User: The target is component IIA of the cellobiose-specific phosphotransferase system, a bacterial sugar uptake pathway.

Target sequence: MKLEEKVFGIIAEAGDAKSDIMYSLKKIKEGNYNEARTLISQSSKKLESASKIHIELLSEAMNSKDENTNFLVVHSEDHYSNAVFAQSLVSELIDIFEIIDPRNK

Starting minibinder: NDVVEEVKEIASLIFSKIEEAISNNPGASGSTLELGYELVEAIIEIAFEMKLDSGEVSEEAEEEIDEAYDEIIEEAEELVKEVEEAQ

Predicted starting complex, target first:
Amino acid sequence: MKLEEKVFGIIAEAGDAKSDIMYSLKKIKEGNYNEARTLISQSSKKLESASKIHIELLSEAMNSKDENTNFLVVHSEDHYSNAVFAQSLVSELIDIFEIIDPRNK
Amino acid sequence: NDVVEEVKEIASLIFSKIEEAISNNPGASGSTLELGYELVEAIIEIAFEMKLDSGEVSEEAEEEIDEAYDEIIEEAEELVKEVEEAQ
């Protein structure tokens, strides 16, 4: 797999994971906690896939002095880190929302 | 438990996490701040929907939600200013 294909793969998987997370918030708004948790689980699987590619790119960057390689790795890492942050935060929040939600009481 | 007070605590938690994330990766501050705004807006919408569907919304509760929103947005704007000054 070419380096550029790995970079695009991370961006695609991280983007899809982040979209699942943001959509999970819409499901929480609707009161659909089971659907929200399903979307969070889906995002975790996508981020796991992106993590494998991310590790390969970090290894290549450690062995490379090519400016293009380093730029591409940084760009993909921003997308990956952003999606991981969103997934981690919303995963903590969904339990809080369900507990405080008066609509199910 | 008052939903409005819980949402203000959640917003403060989000902002604390955002500050930490920017500190660890200053080059991504723009995208991290954008994510923070998206999360805060969604959380406020969730809180408002919870109040409407529960039948707990009164004129006083609506005013309380509006005041909480203003406080959260003011906190977000201070964070943005802090980040811009660090650049």

Where is the site?

Reply: It is a mostly helical surface, spanning the target's Lys18 to Lys29 and Asp78 to Ile100, plus the loop from Asp101 to Arg103. The binder faces it with helices 1 and 2. All structures and binding changes here are computed predictions, with no measurement to confirm them.

User: What's the binding verdict on M50I?

Reply: Favorable: stronger binding is predicted. Binder Met50, on helix 2, lies against the target's Phe97, Asp101, Pro102 and Arg103. Isoleucine keeps Phe97 and Asp101, while binder Leu13 picks up the target's Leu89, Glu92 and Leu93. A few contacts elsewhere go, but a shorter, stiffer hydrophobic side chain may seat the binder better. This mutant becomes the current lead.

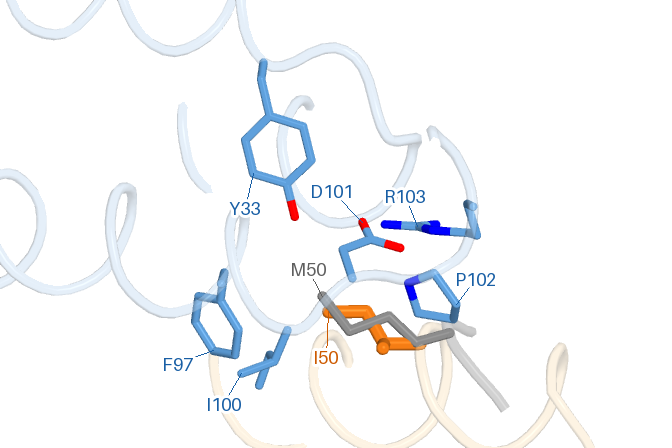
M50I near the target's Phe97 and Asp101 to Arg103, with the old side chain gray, the new one orange and target residues blue. Throughout, dashed lines are the polar contacts of just the one model drawn; only those that persist from model to model count as bonds in the text.

User: Should I18F be considered a gain-of-binding variant?

Reply: No, it is predicted to lose a lot of binding. Binder Ile18, on helix 1, rests against the target's Phe85. Phenylalanine does too, but the pose shifts and binder Ile10 leaves the target's Leu93 and Ile96. The ring may fit poorly here.

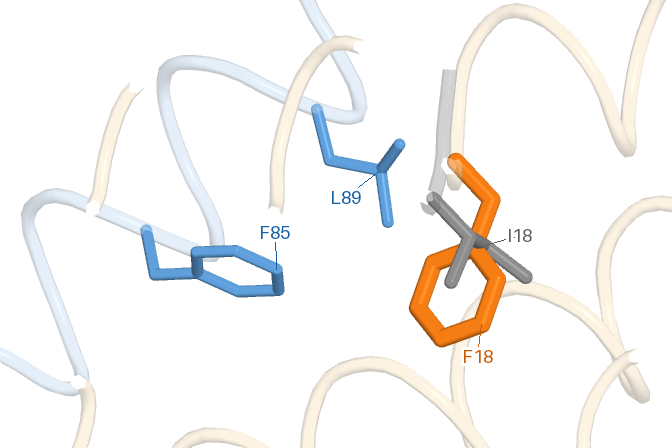
I18F with the target's Phe85 and Leu89, the old binder overlaid on the new pose.

User: Can I order E45Q without worrying about losing binding?

Reply: No, predicted binding drops. Binder Glu45, on helix 2, lies along the target's Lys29 and forms a salt bridge with it. Glutamine is similar in size but neutral, and holds no lasting target contact, so the charge probably matters.

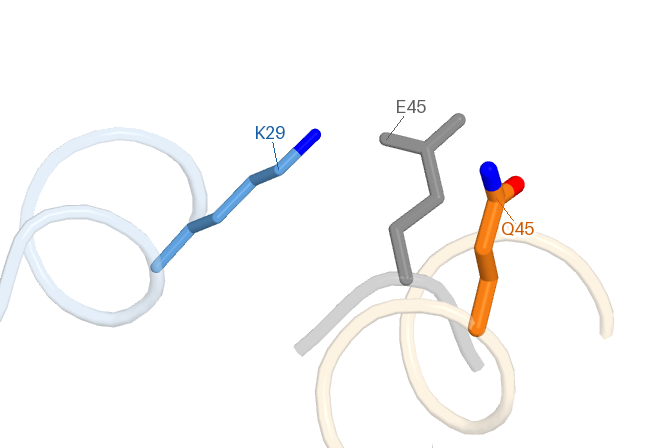
E45Q beside the target's Lys29.

User: True or false: I18L would boost the binder's affinity for the target.

Reply: False; predicted affinity falls sharply. Leucine still meets the target's Phe85, but binder Lys17 loses that ring, and binder Leu13 loses the target's Leu89 and Glu92. With phenylalanine also faring badly, isoleucine's particular shape seems to count.

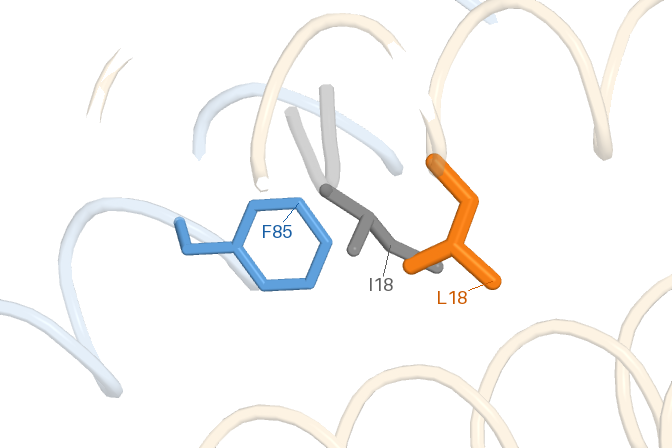
I18L beside the target's Phe85.

User: What's the verdict on L35V?

Reply: Unfavorable: much weaker binding is predicted. Binder Leu35, on helix 2, touches the target's Lys18, Asn82 and Phe85, and so does the smaller valine, so local contacts don't explain the drop. Farther off, binder Glu6 and Ile10 lose hydrophobic partners, hinting at altered seating.

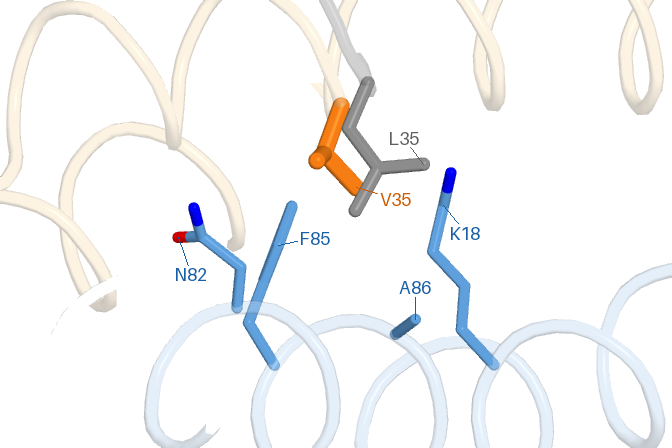
L35V among the target's Lys18, Asn82, Phe85 and Ala86.

User: Does L35Y count as a gain-of-binding variant?

Reply: No, it ranks far lower in predicted binding. The mutant cannot be placed reliably on the target, so its contacts are unknown. Tyrosine may be too bulky for leucine's place by the target's Phe85, but that is a guess.

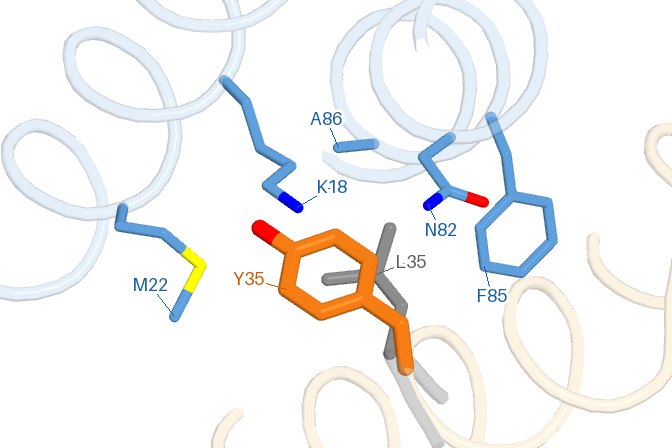
L35Y with the target's Lys18, Met22, Asn82 and Phe85.

User: Can I order L35I without risking binding?

Reply: No, binding is expected to drop. Isoleucine keeps the target's Lys18 and Phe85 and trades Asn82 for Ala86. The pose shifts, and binder Ile10 loses the target's Leu93 and Ile96. Since isoleucine matches leucine in size, shape probably matters here too.

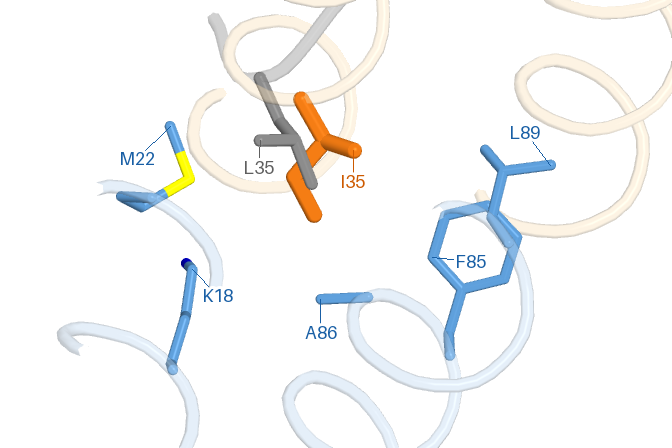
L35I with the target's Lys18, Phe85 and Ala86, the old binder overlaid on the new pose.

User: True or false: S31M would raise affinity.

Reply: True, predicted affinity goes up. Binder Ser31, early in helix 2, offers just a hydrogen bond to the target's Asn82. Methionine makes one through its backbone and also lies across the target's Asp78, His79 and Asn82. Its long, uncharged side chain plausibly covers surface that serine cannot reach. The current lead is now M50I/S31M.

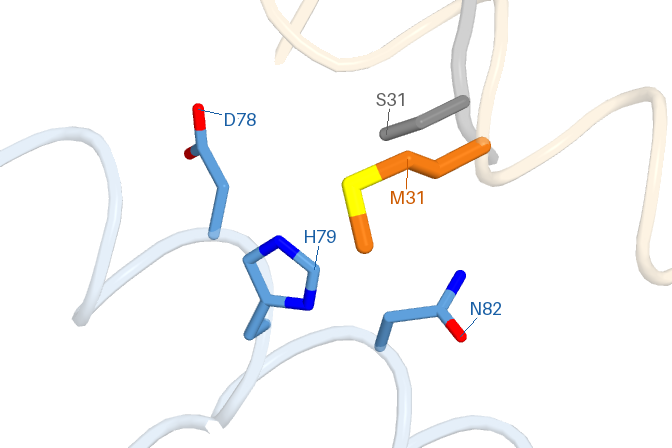
S31M near the target's Asp78, His79 and Asn82.

User: What's the binding verdict on V7N?

Reply: Unfavorable: modelled binding is far weaker. In the current lead, binder Val7 on helix 1 sits against the target's Phe97. Asparagine only grazes it, and a polar amide is probably a poor partner for that hydrophobic ring.

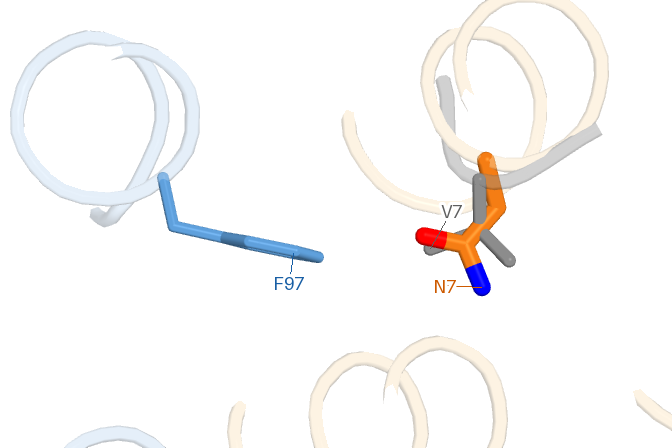
V7N beside the target's Phe97.

User: Should I46F be considered a gain-of-binding variant?

Reply: No, a large loss is predicted. Binder Ile46, on helix 2, nestles among the target's Leu25, Ile28, Lys29 and Phe97, bridging two helices. Phenylalanine keeps only Phe97 of these and reaches Ile100 and Asp101 instead. The ring apparently does not fit isoleucine's niche.

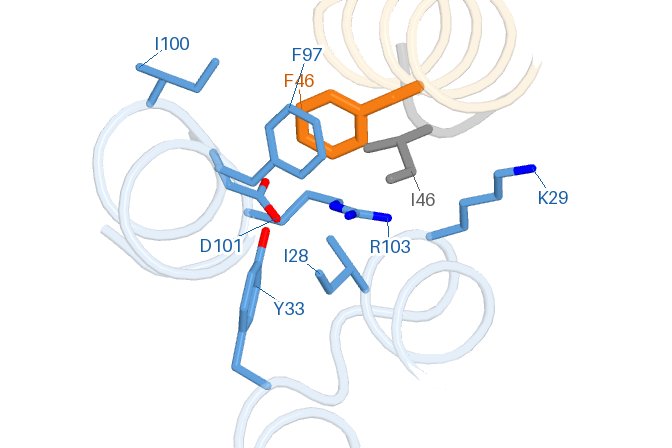
I46F among the target's Ile28, Lys29, Phe97, Ile100 and Asp101.

User: Can I order A42P and expect to keep binding?

Reply: No, predicted binding drops steeply. Binder Ala42, in the middle of helix 2, touches the target's Leu25, and proline makes no stable target contact. Proline also lacks the backbone hydrogen a helix needs, so it may distort this stretch.

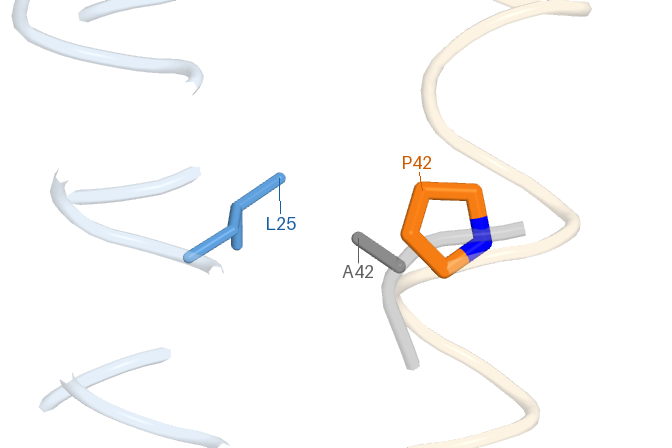
A42P beside the target's Leu25.

User: True or false: A42D would boost affinity.

Reply: False; computed affinity goes far down. Aspartate merely brushes the target's Met22 and Leu25, and binder Val7 and Ile10 lose the target's Phe97. A charge is probably costly on this hydrophobic patch, and both aspartate and proline suit a helix less well than alanine.

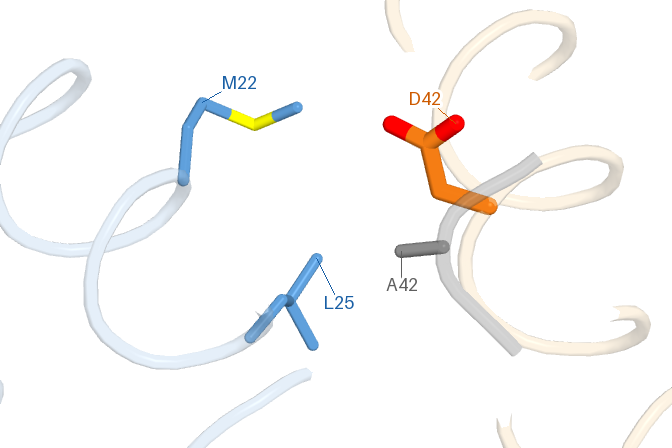
A42D near the target's Met22 and Leu25.

User: What's the verdict on M31E?

Reply: Unfavorable: much weaker binding is expected. Glutamate still hydrogen-bonds to the target's Asn82, but gives up methionine's snug contact with the target's Asp78, His79 and Asn82. It also brings a negative charge close to that aspartate, so repulsion likely adds to the loss.

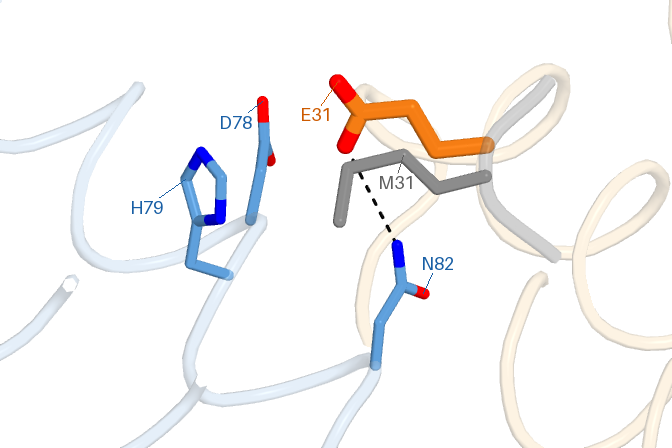
M31E near the target's Asp78, His79 and Asn82.

User: Is L35M a gain-of-binding variant?

Reply: No, it loses heavily in the prediction. In the current lead, binder Leu35 contacts the target's Phe85 and Ala86. Methionine keeps Ala86 but swaps Phe85 for Met22, and binder Lys17 loses Phe85 too. All four replacements fare worse, suggesting a close fit to leucine's shape.

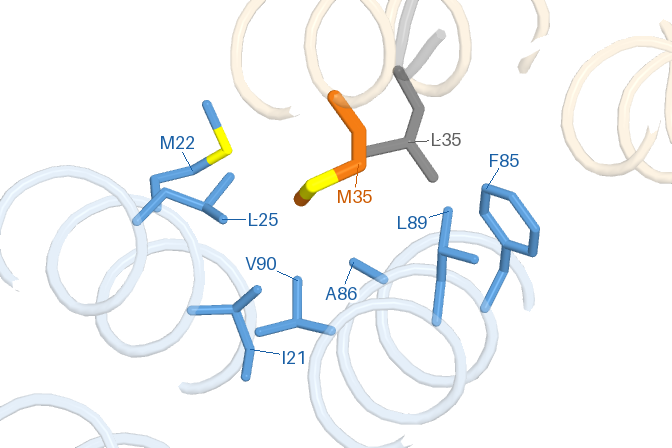
L35M among the target's Met22, Phe85 and Ala86.

User: Can I order K17R without worrying about losing binding?

Reply: Yes, predicted binding holds about steady. Binder Lys17, on helix 1, runs along the target's Phe85 and Leu89 and forms a salt bridge with its Glu92. Arginine does the same, so either long, positive side chain seems to serve. With no clear gain, the current lead keeps lysine.

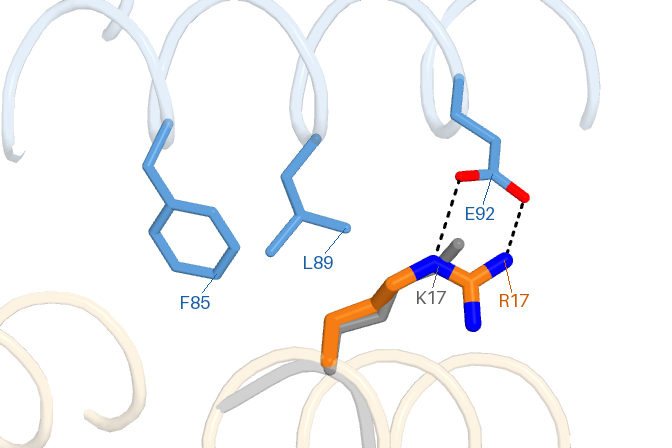
K17R with the target's Phe85, Leu89 and Glu92.

User: True or false: E49D would increase affinity.

Reply: False; predicted affinity drops a long way. Binder Glu49, on helix 2, leans against the target's Lys29, and the shorter aspartate forms a salt bridge there instead. That sounds helpful, so the contacts don't readily explain the result. Aspartate's weaker preference for helices may contribute.

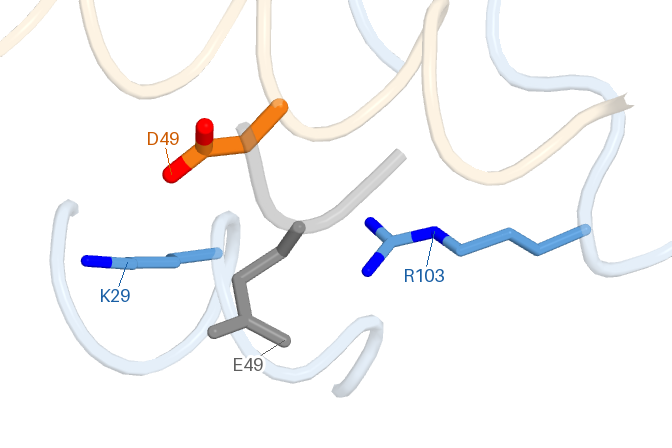
E49D with the target's Lys29 and Arg103.

User: What's the binding verdict on I46H?

Reply: Unfavorable: far weaker binding is predicted. Histidine keeps the target's Ile28 and Phe97 but loses Leu25 and Lys29. As with phenylalanine, a flat ring seems unable to fill in for isoleucine, and this one also brings polarity into a largely hydrophobic spot.

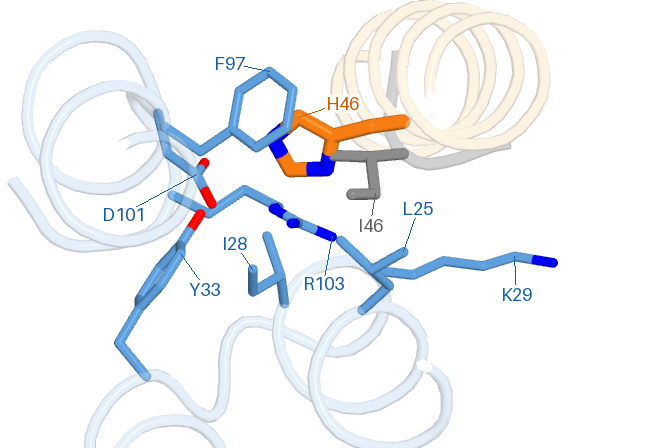
I46H among the target's Leu25, Ile28, Lys29 and Phe97.

User: Which design comes out best overall?

Reply: M50I/S31M, which is predicted to bind far better than the starting design and has a confidently modelled interface.

Its sequence: NDVVEEVKEIASLIFSKIEEAISNNPGASGMTLELGYELVEAIIEIAFEIKLDSGEVSEEAEEEIDEAYDEIIEEAEELVKEVEEAQ

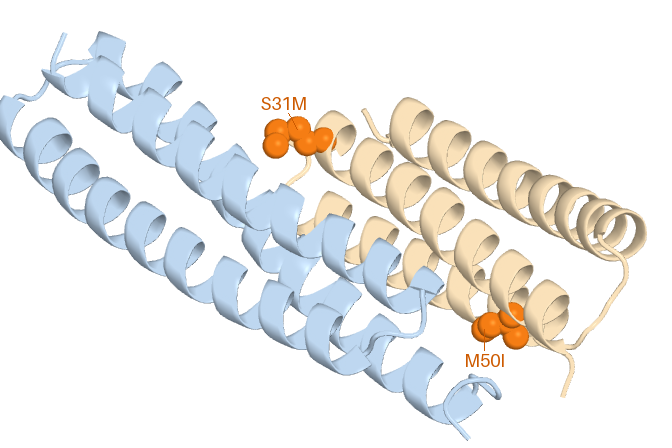
The final complex, with the target pale blue, the binder pale orange and the side chains that differ from the start as orange spheres.

User: So what does this target want from a binder?

Reply: The predictions favor a closely fitted aliphatic core. Binder Ile18 and Leu35 meet the target's Phe85, while binder Val7 and Ile46 meet its Phe97. Ile46 also reaches the target's Leu25, as does the binder's small Ala42. Binder Ile10, Ile14, Leu39 and Ile43 complete this surface, though no mutation tests them.

At the ends, the predictions favor methionine at binder position 31, over the target's Asp78, His79 and Asn82, and isoleucine at 50, by the target's loop. Along the rim, they favor binder glutamates at 45 and 49 facing the target's Lys29, and lysine or arginine at 17 facing its Glu92.

They argue against rings at binder positions 18, 35 and 46, the polar replacements tried at 7 and 42, proline within helix 2, and a negative charge near the target's Asp78. Even conservative swaps at 18, 35, 45 and 49 weaken predicted binding, so shape and charge both deserve care.